Interviewer: The target is the probable endolytic peptidoglycan transglycosylase RlpA, from the Cyanobacteriota/Melainabacteria group, and the binder is a nanobody. Residues are numbered sequentially along each chain.
Target sequence: MHFSGAASWYGGKFNGRKTSDGTVFDEKNLTAAHRSLPFGTRLLVMNRKTGDSCVVKVNDRGPFVDGRVIDLSKAAAKQLNMIGSGVATVDCLVLDGQ
Starting nanobody sequence: EVQLVESGGGLVQAGESLRLSCAASGSTFGIEVRGWYRQPPGKQREGVAAINIKSRALYAESVKGRFAISKANAKNTVYLQMNSLRPEDTAVYYCKVYKRNKDYWGQGTQVTVSS

The predicted pose of the binder on its target:
């Protein structure tokens, strides 16, 4: 499965809070929030402009804003070179065969 | 212990094509993503293309429509077909694989495109 759209990132004040899957959010882990994908789903996420990519695990719900398809941990946003912009257009592929 | 060896780089004229190869060896079971990055002279390394085990591919906008990533599972090899090459495609091209939360990188192969 492939999807695309705007991504943002979060961290800082959310660090140490429980995510929707009941685990503790750590901004240093490669994780993501998605509206409906099963928790534990792993995604290859590519910043369309820079080509940078990383693999993230879904552990949270959101974003609930039209056009926004995923929110990334701070660590994932760093790997995508999108910290400064705050938002990037991304392509996401669901990974199978773990 | 994944070892990656790139080949197929060289000097070509603008408009020509090259095919890069990256053969993986060692502990290759469990590789989930294979990809290509490049570092142009004097610039940051940038991503080019990536392919998952189901052969679904993603491309940077700058190469979409000109480059194609593919793989041969039996050979543990990923390819980058580079068509309609431009001088700005000049870079060292690196192979990368992702396995079990770790990235493994090749040593790079030079591609030079003259006008």
């Amino acid at each position: 499965m492939h999807f695309s759209g705007a991504a943002s990132w979060y961290g800082g004040k959310f660090n140490g809070r429980k995510t929707s899957d009941g685990t503790v959010f750590d901004e240093k882990n490669l994780t993501a929030a998605h509206r409906s994908l099963p928790f534990g789903t792993r995604l290859l996420v590519m910043n369309r402009k820079t080509g940078d990519s990383c693999v993230v695990k879904v552990n949270d719900r959101g974003p609930f804003v039209d056009g926004r398809v995923i929110d990334l941990s701070k660590a994932a946003a760093k790997q995508l070179n999108m910290i400064g912009s705050g938002v990037a257009t991304v392509d996401c592929l669901v990974l199978d065969g773990q | 212990e994944v070892q990656l060896v790139e080949s197929g780089g060289g000097l070509v004229q603008a408009g020509e094509s090259l095919r890069l190869s990256c053969a993986a060896s060692g502990s290759t079971f469990g590789i989930e993503v294979r990809g290509w990055y490049r570092q142009p002279p004097g610039k940051q390394r940038e991503g080019v293309a990536a392919i998952n085990i189901k052969s679904r591919a993603l491309y940077a906008e700058s190469v979409k429509g000109r480059f194609a990533i593919s793989k041969a599972n039996a050979k543990n090899t990923v390819y980058l077909q580079m068509n309609s090459l431009r001088p700005e495609d000049t870079a060292v091209y690196y192979c990368k694989v992702y396995k079990r939360n770790k990235d493994y990188w090749g040593q790079g192969t030079q591609v030079t495109v003259s006008s």
The structures and binding effects discussed here are computational predictions, not experimental measurements. The first step is Arg34Met, in CDR1. What happens when that positive charge gives way to a greasy side chain?

Designer: It is predicted to be strongly deleterious, so the starting design remains the current lead. Arg34 has no steady contact with the target, which means no lost interaction accounts for the drop. With Met34 the model no longer settles on a confident placement of the nanobody. The contacts leave the cause open; they show only that a residue can matter without touching the target.

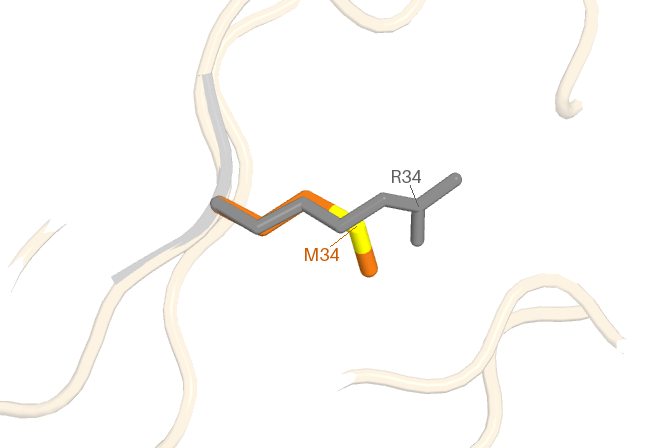
Close-up of Arg34Met laid onto the earlier design's pose, with the old side chain gray and the new one orange; target residues would be blue, but none is close enough to be drawn. These views use one predicted model apiece and draw its polar contacts as dashes; the description keeps to bonds found in a majority of the models.

Interviewer: The next step pairs two mutations, Lys54Gln in CDR2 and Tyr98Asp in CDR3. One removes a positive charge, and the other replaces an aromatic ring with a negative charge. How does the pair fare?

Designer: Computed binding goes up, and the double mutant becomes the current lead. That isn't obvious from the contacts. Tyr98 had hydrogen-bonded to target Arg42 and packed against target Val55, whereas Asp98 only grazes Val55. Binder Tyr37 also loses its hydrogen bond to target Ser53. At position 54, a slight touch on target Asp96 becomes a slight touch on Val94. The one gain is binder Asn52 packing against target Leu95. These changes don't clearly explain the improvement, and the two mutations can't be given separate credit.

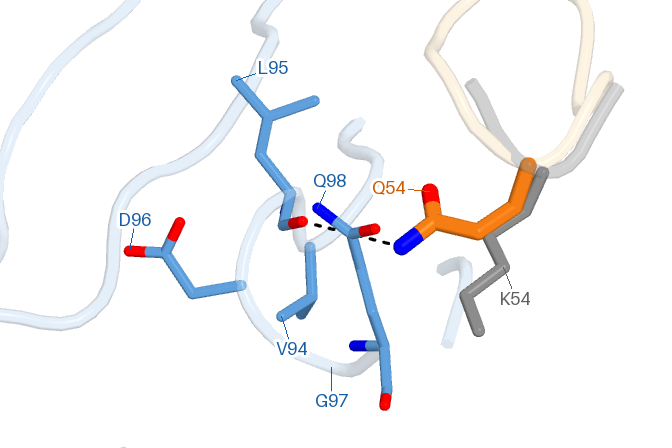
Close-up of Lys54Gln, with target Val94, Leu95 and Asp96 among the residues drawn.

Interviewer: Now Leu58Phe, in CDR2: one hydrophobic side chain for a larger, aromatic one.

Designer: The mutant is expected to be a much weaker binder, and the current lead stays. Leu58 lies against target Leu44, Met46, Asp91 and Leu93, a mostly greasy patch. With Phe58 there is no confident placement at all. Since phenylalanine is hydrophobic too, the likelier problem is its size: the patch may have no room for a ring.

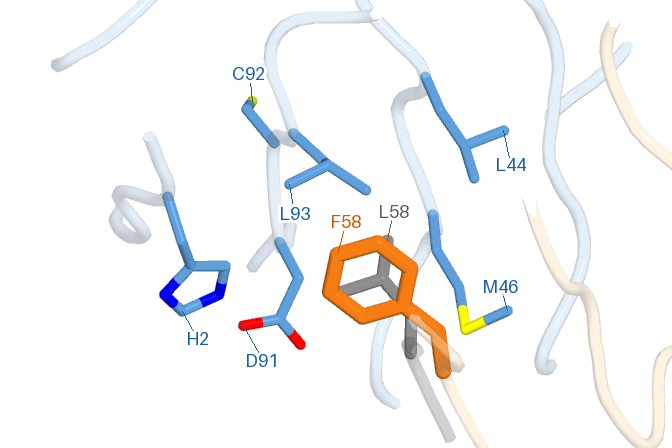
Close-up of Leu58Phe, with target Leu44, Met46, Asp91 and Leu93 among the residues drawn.

Interviewer: In CDR3, Lys96Thr trades a long, charged side chain for a short, neutral one. What is the prediction?

Designer: Strongly deleterious, so the mutation isn't carried forward. Lys96 makes only a slight touch on target Ser53, and Thr96 makes no steady contact. Losing so light a touch seems too little to explain so large a drop. The loss of positive charge may contribute, but the contacts don't settle it.

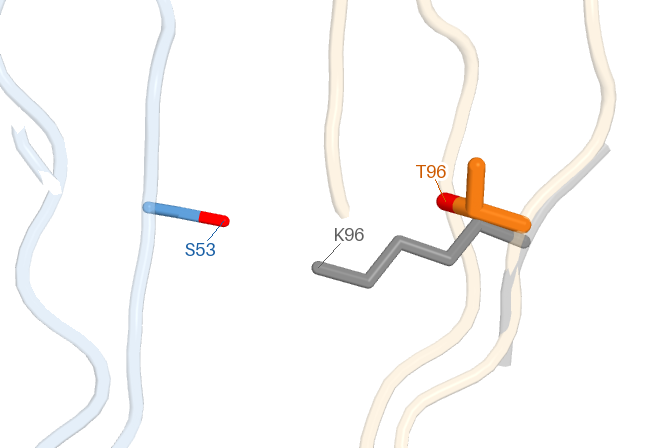
Close-up of Lys96Thr, with target Ser53 drawn.

Interviewer: Ala57Tyr puts a large aromatic side chain in CDR2 where there was almost none. Does the extra surface help?

Designer: No, computed binding goes down, and the current lead is unchanged. Ala57 brushes target Leu93, and Tyr57 does no more than that despite its size. Elsewhere there are apparent gains: the side chain of binder Lys96 hydrogen-bonds to the backbone of target Ser53, and binder Asp98 packs against target Val55. They don't rescue the prediction. A plausible reading is that the added bulk costs something here without earning a firm contact of its own.

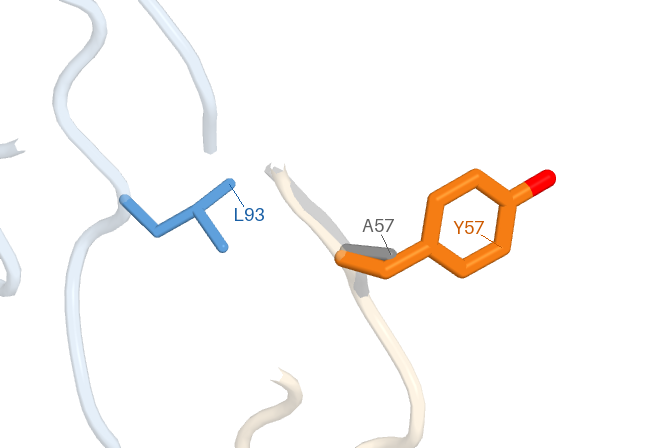
Close-up of Ala57Tyr, with target Leu93 drawn.

Interviewer: Back to position 58, this time with Leu58Asn. The side chain is similar in size to leucine but polar.

Designer: This one is also predicted to be far weaker than the current lead, which stays in place. Leu58 had been packed against target Leu44, Met46, Asp91 and Leu93; Asn58 leaves the model without a confident pose. The likely reason is polarity, because an amide is poorly suited to a surface made largely of hydrophobic side chains.

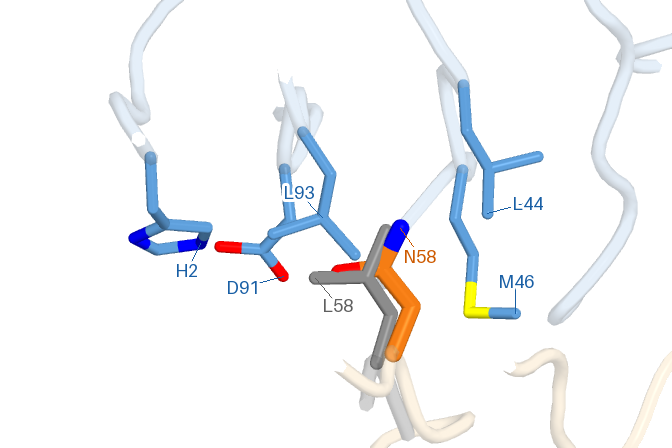
Close-up of Leu58Asn, with target Leu44, Met46, Asp91 and Leu93 among the residues drawn.

Interviewer: Asn52Phe, also in CDR2, replaces a small polar residue with a large aromatic one. What does that do?

Designer: It is predicted to be essentially neutral, so the current lead keeps Asn52. Both side chains pack against target Leu95. The ring is more hydrophobic, yet it reaches no additional partner, which may be why nothing is gained.

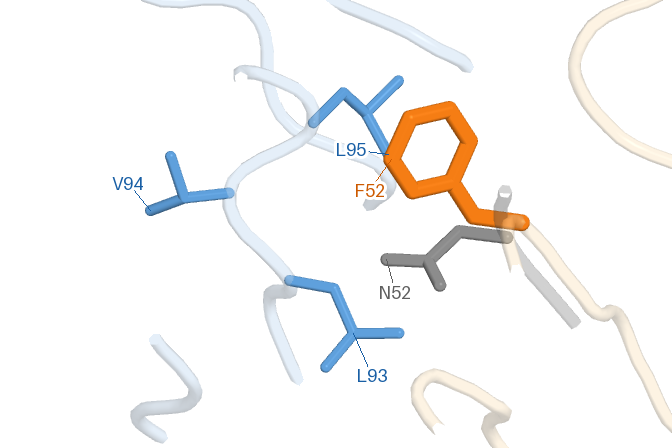
Close-up of Asn52Phe, with target Leu93, Val94 and Leu95 drawn.

Interviewer: Val33Leu, in CDR1, adds just one carbon to a hydrophobic side chain. Is that a small effect?

Designer: Far from it: the mutant is expected to be a much weaker binder, and it is set aside. Val33 packs against target Leu44 and Leu95. Leu33 keeps Leu44 but exchanges Leu95 for Val55, while binder Gln54 begins to pack against target Asp96. The contacts are rearranged rather than simply lost, so they don't fully explain the size of the drop. The extra length may fit poorly in this spot.

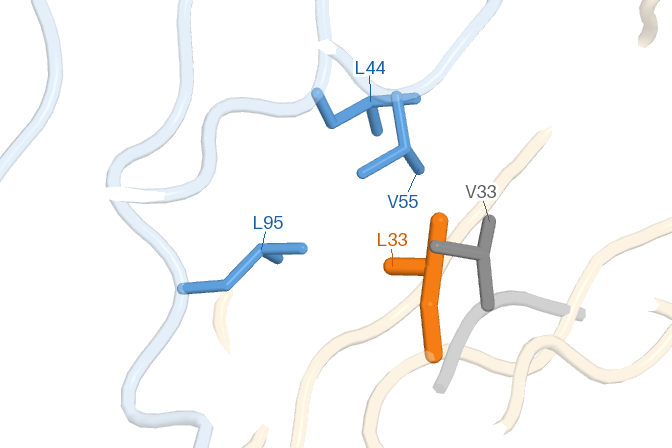
Close-up of Val33Leu, with target Leu44, Val55 and Leu95 drawn.

Interviewer: Position 52 again, with Asn52Arg: long, and positively charged.

Designer: Computed binding falls sharply, and the current lead still carries Asn52. On contacts alone this might look like an improvement, because Arg52 keeps the packing on target Leu95 and its side chain adds a hydrogen bond to the backbone of target Val94. One inference is that placing a charge beside hydrophobic Leu95 costs more than the new hydrogen bond returns.

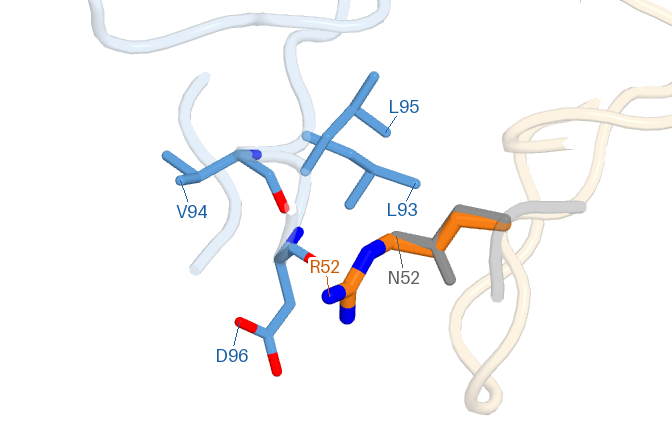
Close-up of Asn52Arg, with target Leu93, Val94, Leu95 and Asp96 drawn.

Interviewer: Leu58Met keeps position 58 hydrophobic and avoids a ring. Does methionine serve as well as leucine?

Designer: Not according to the model, which expects a weaker binder, so Leu58 is retained. Met58 packs against the same target residues as before: Leu44, Met46, Asp91 and Leu93. What disappears is the packing of binder Asn52 on target Leu95. Methionine is also more flexible than leucine, so holding it in place may carry a greater cost.

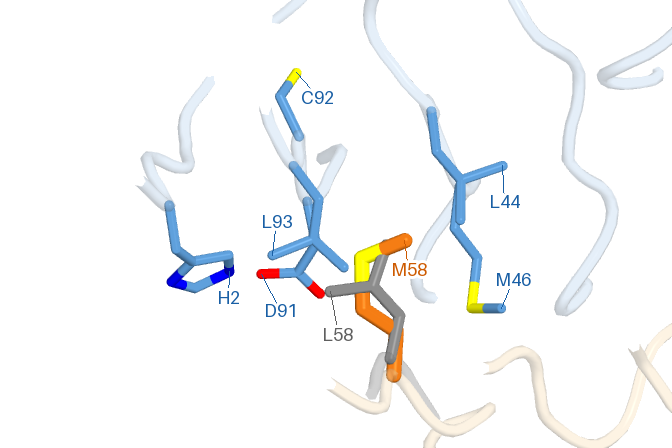
Close-up of Leu58Met, with target Leu44, Met46, Asp91 and Leu93 among the residues drawn.

Interviewer: Glu32Asp, in CDR1, keeps the negative charge but shortens the side chain. What is the effect?

Designer: It is predicted to be beneficial, and Asp32 enters the current lead. Glu32 forms a salt bridge with target Arg42, and Asp32 preserves it. Around it, binder Gln54 gains packing on target Asp96, while binder Asn52 loses its firm packing on Leu95. The shorter acid may simply suit the distance to Arg42 better, though the contact list can't prove that.

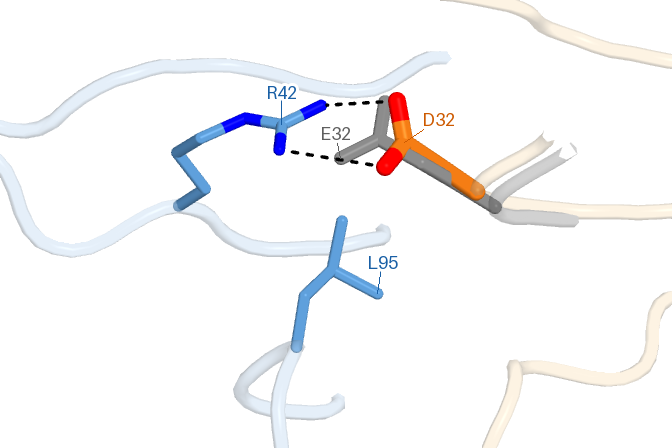
Close-up of Glu32Asp, with target Arg42 and Leu95 drawn.

Interviewer: Then Asp32Asn tests the charge itself, since asparagine is nearly the same size as aspartate.

Designer: The charge appears to matter a great deal: the mutant is predicted to bind far less well, and Asp32 stays. The salt bridge with target Arg42 shrinks to a slight touch. Binder Asn52 regains its packing on target Leu95, but that doesn't compensate. The natural inference is that positively charged Arg42 needs a negative partner, not just a polar one.

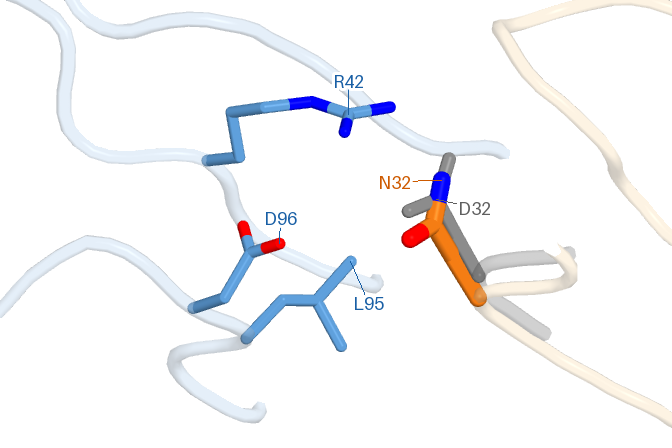
Close-up of Asp32Asn, with target Arg42, Leu95 and Asp96 drawn.

Interviewer: Asn52Ile brings a branched, hydrophobic side chain to position 52. How does it compare?

Designer: It is expected to be a stronger binder, and it becomes the current lead. In the design before this step, Asn52 only skims target Leu93, Val94 and Leu95. Ile52 packs firmly against Leu44, Leu93 and Leu95. A compact greasy side chain meeting three leucines is a reasonable explanation for the gain.

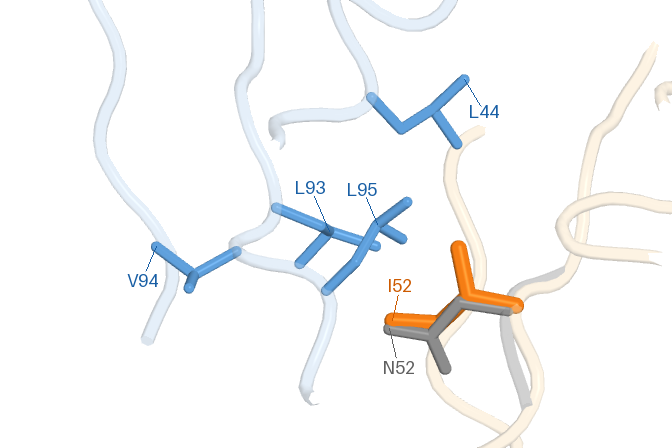
Close-up of Asn52Ile, with target Leu44, Leu93, Val94 and Leu95 drawn.

Interviewer: Two CDR2 mutations arrive together next, Ile53Ala and Ala57Leu. One trims a side chain, and the other enlarges one.

Designer: Together they are predicted to be strongly deleterious, leaving the current lead as it was. Ile53 has no steady contact with the target, and Ala57 only brushes target Leu93. With both changed, the model finds no confident pose. The old contacts are too slight to explain this, and the pairing hides which mutation is responsible. Added bulk at position 57 is a suspect, given the result with Ala57Tyr, but no more than that.

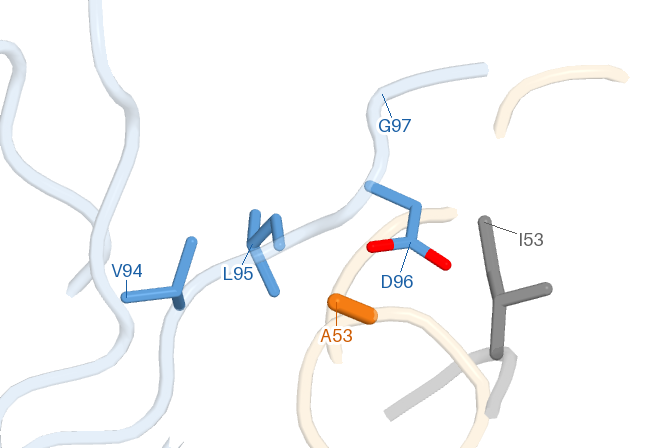
Close-up of Ile53Ala laid onto the earlier design's pose, with target Val94, Leu95 and Asp96 among the residues drawn.

Interviewer: Ile52Phe keeps position 52 hydrophobic but makes it larger and flat. What happens now?

Designer: Computed binding drops steeply, so Ile52 remains. It had packed against target Leu44, Leu93 and Leu95; Phe52 packs against Leu95 and Asp96 instead. Two other contacts go as well, binder Gln54 on target Asp96 and binder Asn101 on target Leu30. The ring is probably too bulky to nestle among the leucines as isoleucine does.

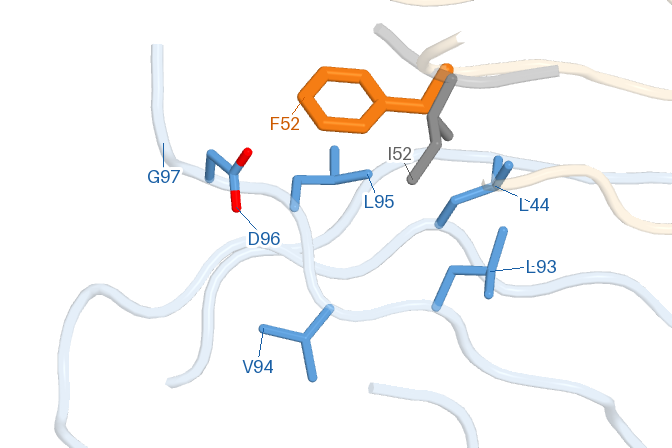
Close-up of Ile52Phe, with target Leu44, Leu93, Leu95 and Asp96 among the residues drawn.

Interviewer: Val33Met returns to CDR1, with a longer, unbranched hydrophobic side chain.

Designer: The model expects a much weaker binder, and the current lead keeps Val33. In this lead Val33 packs against target Leu44, and Met33 does the same, so the contacts don't reveal what goes wrong. Both larger hydrophobic residues tried here do badly, which hints that the position favors something short.

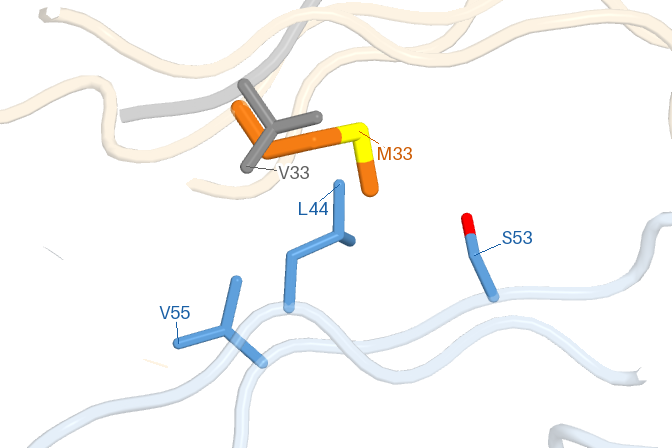
Close-up of Val33Met, with target Leu44, Ser53 and Val55 drawn.

Interviewer: Asp32Glu and Leu58Ile come as a pair. Charge is kept at one position and greasiness at the other. Is the pair tolerated?

Designer: It is predicted to be deleterious, though not among the steepest drops, and the current lead stands. Glu32 keeps the salt bridge with target Arg42, and Ile58 still packs against target Leu44, Met46, Asp91 and Leu93. With the listed partners unchanged, a subtler matter of fit is the likeliest explanation. The blame can't be divided between the two mutations.

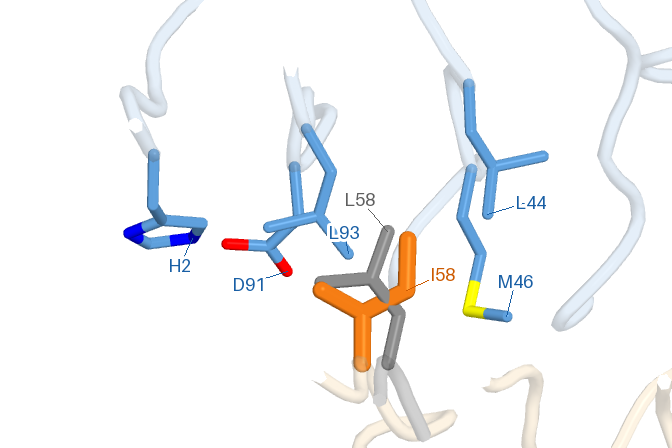
Close-up of Leu58Ile, with target Leu44, Met46, Asp91 and Leu93 among the residues drawn.

Interviewer: Which design comes out on top, and what sets it apart from the start?

Designer: The best is the lead reached with Asn52Ile, which also carries Glu32Asp, Lys54Gln and Tyr98Asp. It is predicted to be a far stronger binder than the starting design.
Final nanobody sequence: EVQLVESGGGLVQAGESLRLSCAASGSTFGIDVRGWYRQPPGKQREGVAAIIIQSRALYAESVKGRFAISKANAKNTVYLQMNSLRPEDTAVYYCKVDKRNKDYWGQGTQVTVSS

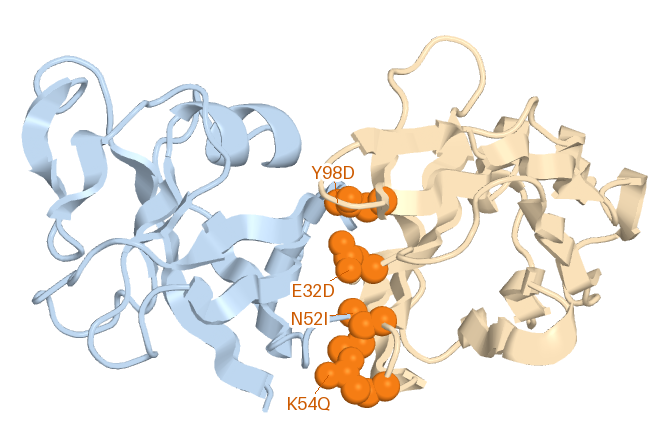
The whole final complex, with the target pale blue, the binder pale orange, and the side chains that differ from the start shown as orange spheres.

Interviewer: So what does this target want from a binder?

Designer: The predictions favor a compact hydrophobic core beside one well-placed negative charge. Position 58 calls for leucine against target Leu44, Met46, Asp91 and Leu93. Phenylalanine and asparagine fail badly there, methionine is weaker, and isoleucine is doubtful because it was tried only alongside Asp32Glu.

Position 52 favors isoleucine among Leu44, Leu93 and Leu95. Arginine is a poor choice, and phenylalanine is at best neutral. Position 33 favors valine over the larger leucine and methionine.

Position 32 needs a negative charge facing target Arg42. Aspartate is favored over glutamate, and neutral asparagine loses most of the predicted benefit.

Gln54 and Asp98 are worth keeping as a pair, since their separate effects are unknown. Arg34 and Lys96 are best left alone even though their contacts don't show why. At position 57, tyrosine is unfavorable, and leucine is suspect but was tried only with Ile53Ala.

The final model also has backbone hydrogen bonds from binder Gly47 to target Thr50 and from binder Glu61 to target Arg48, with binder Arg56 packing on target Leu93. None of those binder positions was varied, so their importance is untested. The broader lesson is to match size as well as chemistry: several mutations here keep or even add contacts and are still predicted to weaken binding.